The target is a Sel1 repeat family protein from Pseudomonadota.

Target sequence: MSLQRLLKQNLLLVGLLLSCAGCAHFGLDSRADVAAENCYAYRYGDKLRRINFAQAFDWCHRSANWGDANGQTILGELYYLGLGGEKNIALATKWYAKAAKQGHAHGQYMLYRVYVNSPNLEQRQQADYWLQQATGSGYKLAVQLSNQGS

Starting nanobody, numbered sequentially along the chain: QVQLQESGGGLVMTGGSLRLSCAVSGRPSNEYFMAWFRQAPGKEREFVSGMGPYSSDTYSADSVKDRFTISRDKTKNTVYLQMNSLKPEDTAVYYCAALVGLYRPDRSDKESYDYWGQGTQVTVSS

Predicted complex (target, then binder):
Amino acid sequence: MSLQRLLKQNLLLVGLLLSCAGCAHFGLDSRADVAAENCYAYRYGDKLRRINFAQAFDWCHRSANWGDANGQTILGELYYLGLGGEKNIALATKWYAKAAKQGHAHGQYMLYRVYVNSPNLEQRQQADYWLQQATGSGYKLAVQLSNQGS
Amino acid sequence: QVQLQESGGGLVMTGGSLRLSCAVSGRPSNEYFMAWFRQAPGKEREFVSGMGPYSSDTYSADSVKDRFTISRDKTKNTVYLQMNSLKPEDTAVYYCAALVGLYRPDRSDKESYDYWGQGTQVTVSS
Repeated sequence: MSLQRLLKQNLLLVGLLLSCAGCAHFGLDSRADVAAENCYAYRYGDKLRRINFAQAFDWCHRSANWGDANGQTILGELYYLGLGGEKNIALATKWYAKAAKQGHAHGQYMLYRVYVNSPNLEQRQQADYWLQQATGSGYKLAVQLSNQGS
Repeated sequence: QVQLQESGGGLVMTGGSLRLSCAVSGRPSNEYFMAWFRQAPGKEREFVSGMGPYSSDTYSADSVKDRFTISRDKTKNTVYLQMNSLKPEDTAVYYCAALVGLYRPDRSDKESYDYWGQGTQVTVSS
């Protein structure tokens, strides 16, 4: 089987999957909203739900994959601390970066925190950029750090 | 960058109603803890009502909990404060506030909030 025929079959499968995903398009916003709400509620608790890191991990994965910036930041924290799953700094950094690139102030600050302490030189070199982004977004701790007059 | 702009203030008679609006720009409002504070002349800015991210959970100061209702319109990216049965004691500048942090120890503490609007005057006359 040629590589072109295999790639063509994979493109058709992706197209069909996107078409089938469209079958649920009408309810897409409500499922994304439920995931974001449950992610937040199981991480921090609310009137009806106690903190539950296993549930938070599952719901925040769903929320983060829908592109919700709070969900991406919370999922980053869950990976960073090993809450509801294994600790994984690389995945924490990935999810913080996704939130930060959306302009999420807390996510930008957390990406700075991970980068400034990173053993990776390229990440350390980017730390100041993300602190500046979080400061411009008005994140209170980032603004406080910038008030040293630099 | 998030910006908050209040509107809907004005003069109203005792027993009347007003609805304040807080237009949120830059980010979706359901991403934040959103709150209303107020400051009467000569007093500290105080918590009025708030709601968490995505949630219909709301919380209000005891002095207003049966009269004021906070709500959110995601389509307009706007937060509202419906104020009913207004009293002269409700006269104040009302401020919209947003909390960016995902954890906050005290949602009624003005020092917890990251963004503030400019305020809108509400005056309740006898």

All structures and binding effects here are computed, so experiments might tell a different story.

## Design 1: Position 57

We begin with Asp57→Pro in the binder's CDR2, and predicted affinity increases. Asp57 hydrogen-bonds to the backbone of target Lys47, but sits near the target's negatively charged Asp46. Proline gives up that bond and rests against Asp46, Lys47 and Leu48, so relief of charge repulsion is a likely explanation. This becomes the current lead.

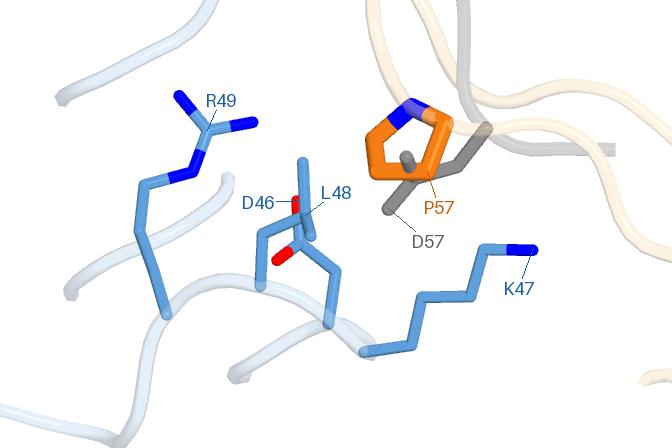
Asp57→Pro beside target Asp46, Lys47 and Leu48, with the old side chain gray, the new one orange and target residues blue. These views use one predicted model apiece and draw its polar contacts as dashes; the text counts only contacts that most of the models share.

## Design 2: Rearranging arginines

With Arg27→Gly + Pro53→Arg + Ser56→Arg + Tyr115→Arg, predicted affinity decreases sharply. In the current lead, Pro53 lies against target Tyr40, while Arg27 and Tyr115 bond to the target backbone at Gln102 and Ser137. The variant cannot be placed reliably, and we cannot single out a cause.

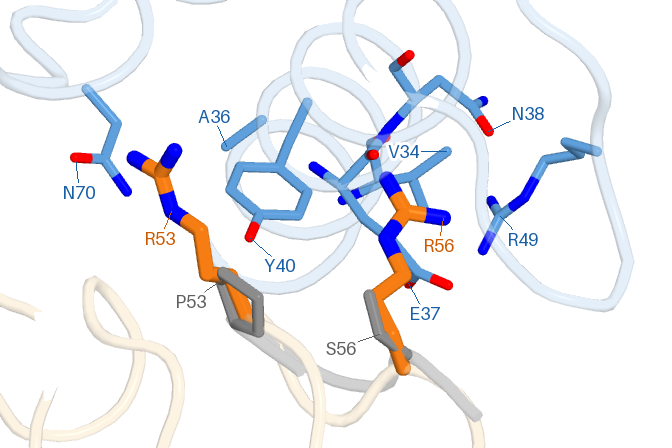
Pro53→Arg + Ser56→Arg overlaid on the earlier pose, near target Glu37, Tyr40 and Arg49.

## Design 3: One substitution per loop

Glu31→Arg + Gly52→Gln + Tyr103→Arg leaves predicted affinity about the same. Gln52 reaches target Tyr40 and Asp46, and Arg103's backbone bonds to Tyr40. Meanwhile, position 31 loses target His104, and Arg27 loses its bond to target Gln102. Gains and losses may cancel, and the current lead stays.

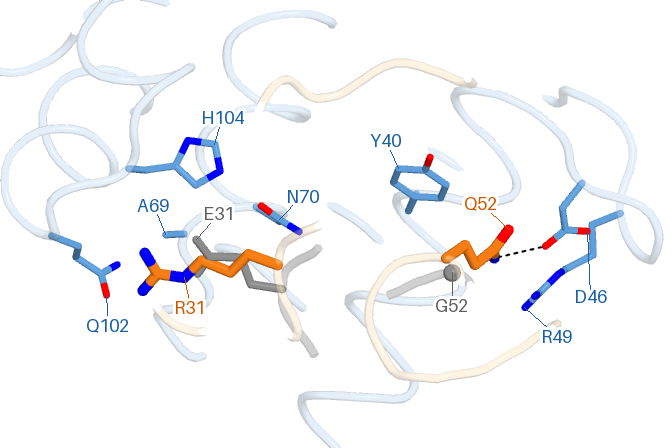
Glu31→Arg + Gly52→Gln with target Tyr40, Asp46, Asn70 and His104.

## Design 4: Position 52

Now take Gly52→Gln alone: predicted affinity is essentially unchanged. Where glycine has no stable contact, this CDR2 glutamine touches target Tyr40 and hydrogen-bonds to Asp46. The added contacts bring no evident benefit, and the design is set aside.

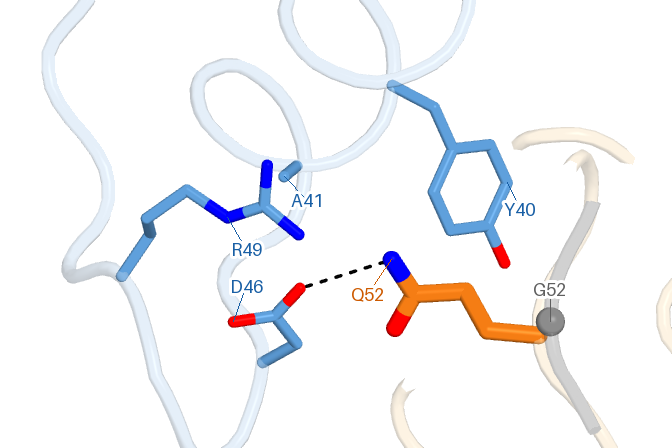
Gly52→Gln near target Tyr40 and Asp46.

## Design 5: CDR1 and CDR3

Arg27→Met + Val100→Met + Leu102→Glu + Asp114→Ile brings a large decrease in predicted affinity, with no dependable model of the complex. The current lead's Leu102 nestles among target Tyr40, Tyr44, Asn70, Thr73, Ile74, His104 and His106. Burying a charge there is probably costly, although the other substitutions also replace residues that contact the target.

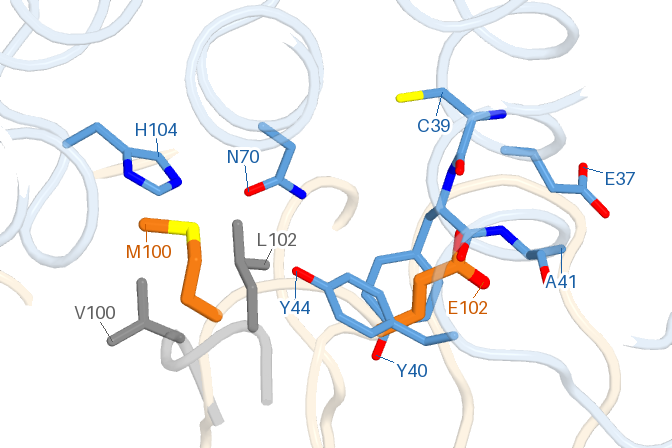
Leu102→Glu + Val100→Met superimposed on the earlier pose, near target Tyr40, Tyr44 and Asn70.

## Design 6: Positions 30, 52 and 103

For Asn30→Ser + Gly52→Gln + Tyr103→Arg, predicted affinity increases, and all three join Pro57 in the current lead. Gln52 again bonds to target Asp46, and Arg103's backbone to Tyr40, while Ser30 only grazes Asn70. In CDR2, Ser55 and Ser56 now hydrogen-bond to target Glu37, and Ser56's backbone to Arg49. Hydroxyls suit a carboxylate, so this network may help, but no single substitution can claim the gain.

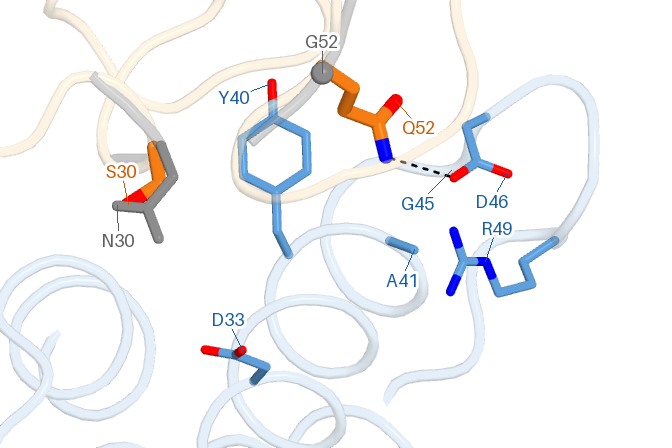
Gly52→Gln + Asn30→Ser with target Asp33, Tyr40 and Asp46.

## Design 7: Position 115

Tyr115→His, at the end of CDR3, makes no appreciable difference to predicted affinity. Tyrosine's hydrogen bond to the backbone of target Ser137 disappears, and histidine merely brushes Ser137 and Gly138. That bond seems dispensable, though the current lead keeps its tyrosine.

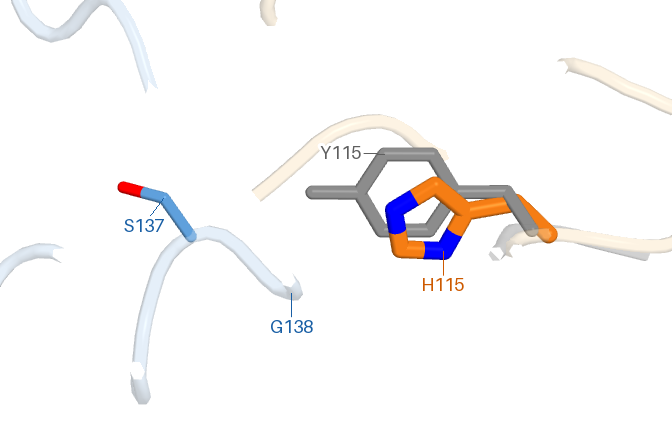
Tyr115→His beside target Ser137 and Gly138.

## Design 8: Across the three loops

With Arg27→Trp + Pro57→Ala + Gly101→His + Arg104→Lys, predicted affinity decreases greatly. Trp27 trades a hydrogen bond for packing against target Ala69 and Gln102 through His104, while positions 101 and 104 remain marginal. Ala57 lets go of the target's Asp46–Leu48 loop, both CDR2 serines lose their bonds to Glu37, and binder Glu31 approaches target Asp68. A looser CDR2 and charge repulsion may outweigh the new packing.

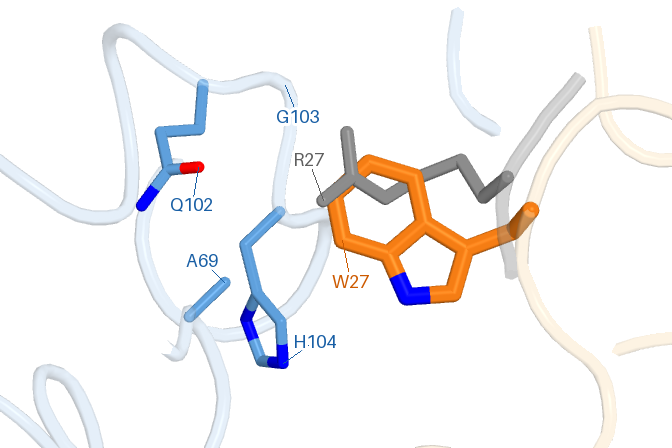
Arg27→Trp near target Ala69, Gln102, Gly103 and His104.

## Design 9: Position 31

On its own, Glu31→Arg in CDR1 decreases predicted affinity. Arginine preserves the backbone bond to target Asn70 and the contact with His104, so local contacts don't explain it. Elsewhere, binder Arg27 and Ser56 lose bonds to Gln102 and Arg49, although Gln1 gains one to Gly136. This substitution may have masked a gain in design 3.

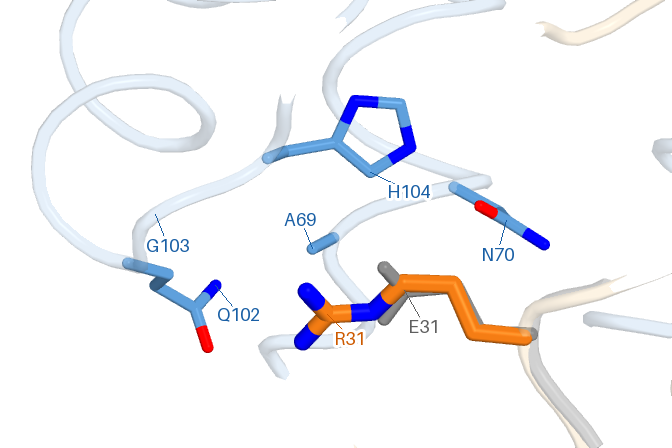
Glu31→Arg with target Asn70, Gln102 and His104.

## Design 10: Position 102

Next is Leu102→Met in CDR3, and predicted affinity decreases. Methionine still touches target Tyr44, Ile74 and His106, but loses Tyr40, Asn70, Thr73, His104 and the backbone bond to His106. Both residues are hydrophobic, which suggests that leucine's branched shape matters in this pocket.

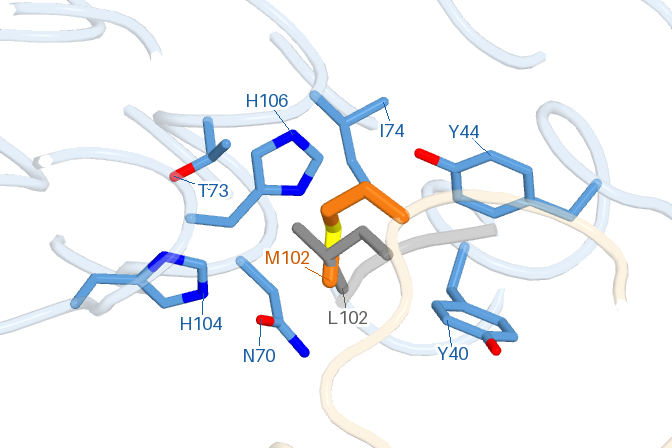
Leu102→Met among target Tyr40, Tyr44, Ile74 and His106.

## Design 11: Positions 27, 31 and 112

Under Arg27→Asn + Glu31→Arg + Ser112→Asp, predicted affinity holds roughly steady, and the current lead stands. Asn27 lacks the bond to target Gln102, Arg31 keeps glutamate's contacts, and Asp112 has no lasting partner. Binder Arg104 gains packing against target Gly45 and Asp46, perhaps offsetting the cost of Arg31.

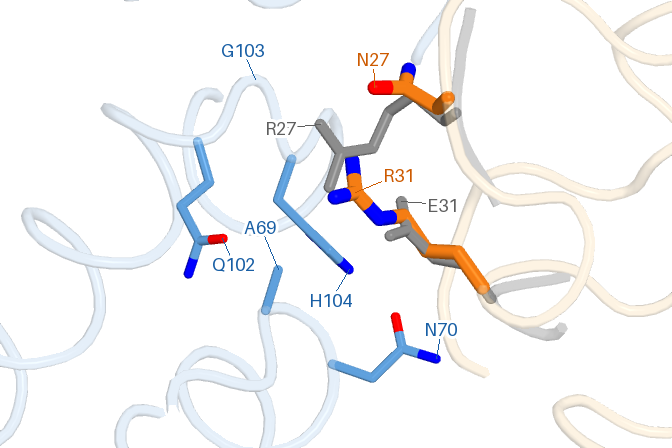
Glu31→Arg + Arg27→Asn near target Asn70, Gln102 and His104.

## Design 12: CDR1 and CDR2

Glu31→Asp + Ser56→Gly + Thr58→Ile decreases predicted affinity. Positions 31 and 58 keep their backbone bonds to target Asn70 and Lys47. However, Asp31 sits near the like charge of target Asp68, and CDR2 loses its hydrogen bonds to Glu37 and Arg49. Either effect could contribute.

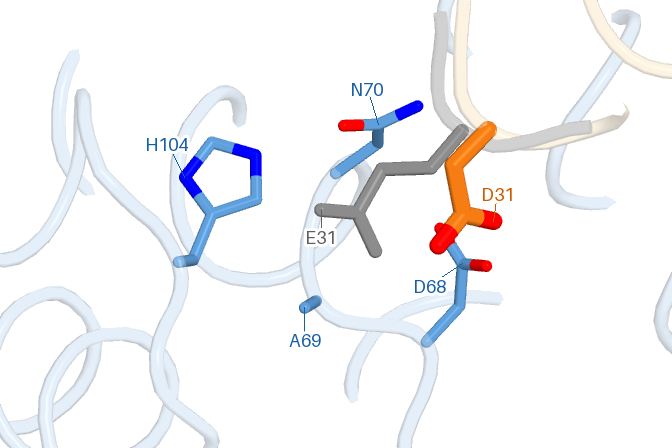
Glu31→Asp beside target Asp68, Asn70 and His104.

## Design 13: CDR2 and CDR3

When we combine Tyr54→His + Leu102→Glu + Arg103→Lys + Tyr115→Thr, predicted affinity decreases steeply, and no trustworthy pose emerges. The current lead's Tyr54 bonds to target Asp68 and Asn70, so replacing it may matter. Glutamate at the pocket position, shared with design 5, is again a suspect, though neither design isolates it.

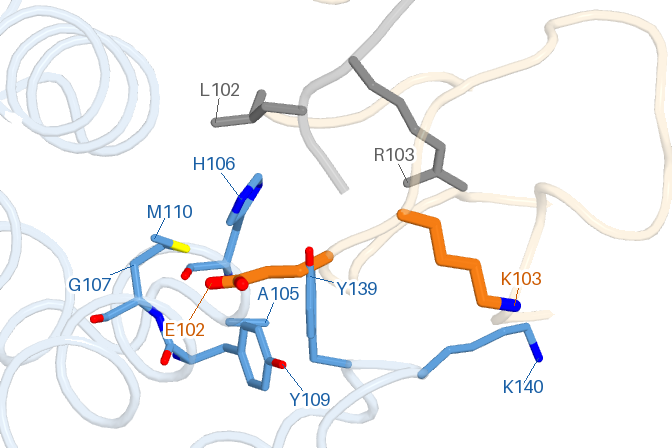
Leu102→Glu + Arg103→Lys laid over the earlier pose, near target His106, Tyr109 and Tyr139.

## Design 14: Positions 54, 57, 112 and 115

Tyr54→Trp + Pro57→Ile + Ser112→Gly + Tyr115→Glu increases predicted affinity and becomes the current lead. Trp54 lies against target Asp33 and Ala36, keeping the bond to Asp68 but dropping the one to Asn70. Ile57 covers the same target loop as proline, while Gly112 and Glu115 make little contact.

Binder Arg104 gains a bond to the backbone of target Tyr44, as positions 56 and 115 lose their hydrogen bonds. Larger nonpolar surfaces in CDR2 may help, but the credit belongs to the whole set.

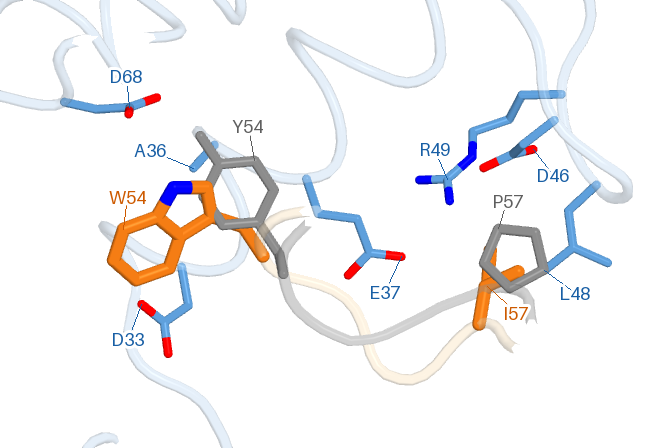
Tyr54→Trp + Pro57→Ile with target Asp33, Ala36, Asp46, Leu48 and Asp68.

## Design 15: Positions 31, 101 and 103

After Glu31→Asp + Gly101→Pro + Arg103→Tyr, predicted affinity decreases sharply, and the binder's placement is uncertain. Gly101 only skims target His106 and Tyr139, but a rigid proline there could distort the loop presenting Leu102. Asp31 might also repel target Asp68.

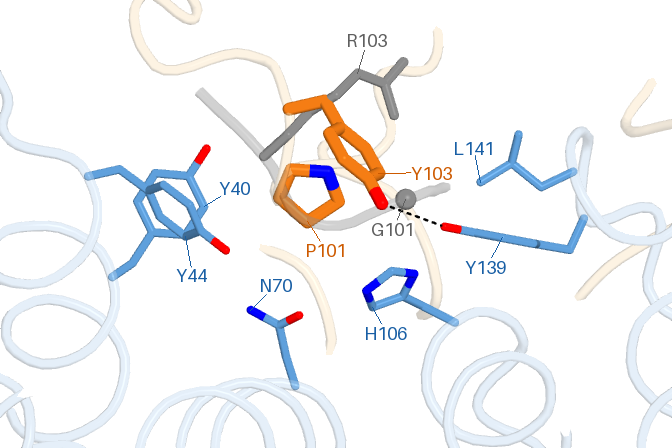
Arg103→Tyr + Gly101→Pro near target Tyr40, Tyr44, His106 and Tyr139.

## Design 16: Positions 55, 113 and 114

Ser55→Asn + Tyr113→Lys + Asp114→Glu greatly decreases predicted affinity, and the binder docks differently. Position 55 loses target Glu37, and positions 113 and 114 leave Lys140. Lys113 instead meets target Tyr44 and His106, while Glu114 lands near the like-charged Glu77. The original contacts may help set the binder's orientation.

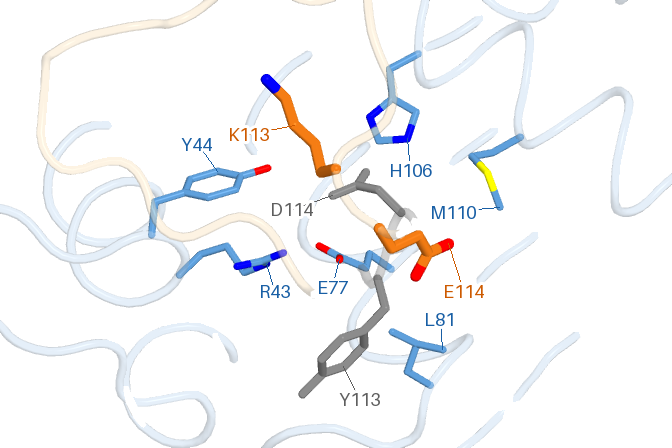
Tyr113→Lys + Asp114→Glu near target Tyr44, Glu77 and His106, with the old binder laid onto the new pose.

## Design 17: Asparagine at 102

With Leu102→Asn alone, the decrease in predicted affinity is large, and no reliable complex is modelled. Asparagine is close to leucine in size but polar, probably a poor match for target Tyr40, Tyr44 and Ile74. Taken with methionine, this suggests the pocket needs both nonpolar character and a fitting shape.

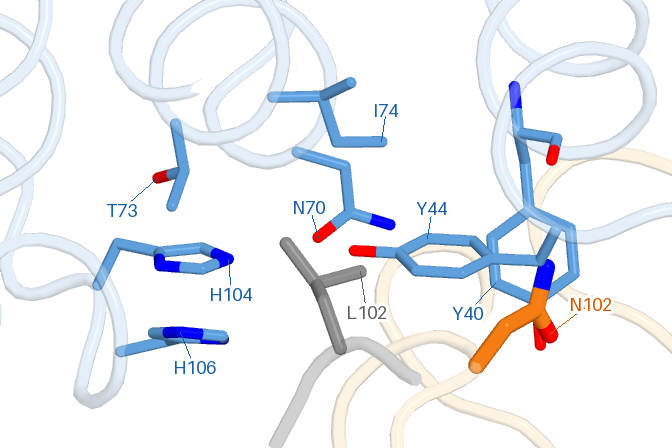
Leu102→Asn overlaid on the earlier pose, among target Tyr40, Tyr44, Ile74 and His106.

## What the predictions favor

Design 14 is the best overall, with predicted affinity far above the starting nanobody's. It carries Asn30→Ser + Gly52→Gln + Tyr54→Trp + Asp57→Ile + Tyr103→Arg + Ser112→Gly + Tyr115→Glu.

Its sequence: QVQLQESGGGLVMTGGSLRLSCAVSGRPSSEYFMAWFRQAPGKEREFVSGMQPWSSITYSADSVKDRFTISRDKTKNTVYLQMNSLKPEDTAVYYCAALVGLRRPDRSDKEGYDEWGQGTQVTVSS

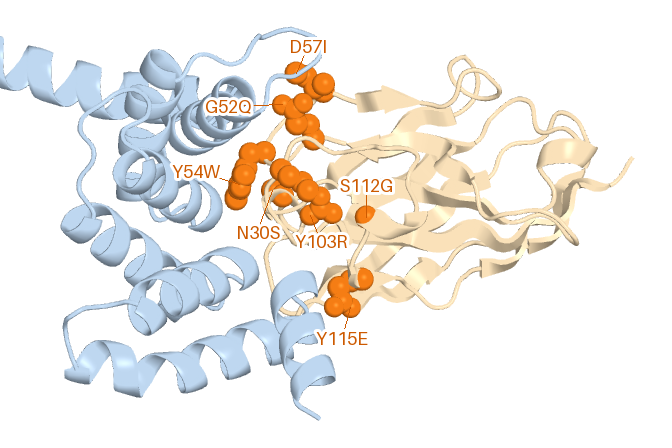
The whole final complex, with the target pale blue, the binder pale orange and side chains that differ from the start as orange spheres.

The predictions favor leucine at binder position 102, filling the pocket around target Tyr40, Tyr44, Ile74 and His106, with glycine kept beside it. In CDR2, they favor proline or isoleucine at 57 against the target's Asp46–Leu48 loop, a large aromatic at 54 that can hydrogen-bond to Asp68, and serine at 55 facing Glu37. Binder Glu31 against Asn70 and His104, and CDR3's backbone bonds to Lys140, round out the interface, while position 115 appears tolerant.

They disfavor polar residues or methionine at 102, arginine at 31 on its own, and acidic side chains crowding target Asp46 or Asp68. An extra contact alone does not guarantee higher predicted affinity.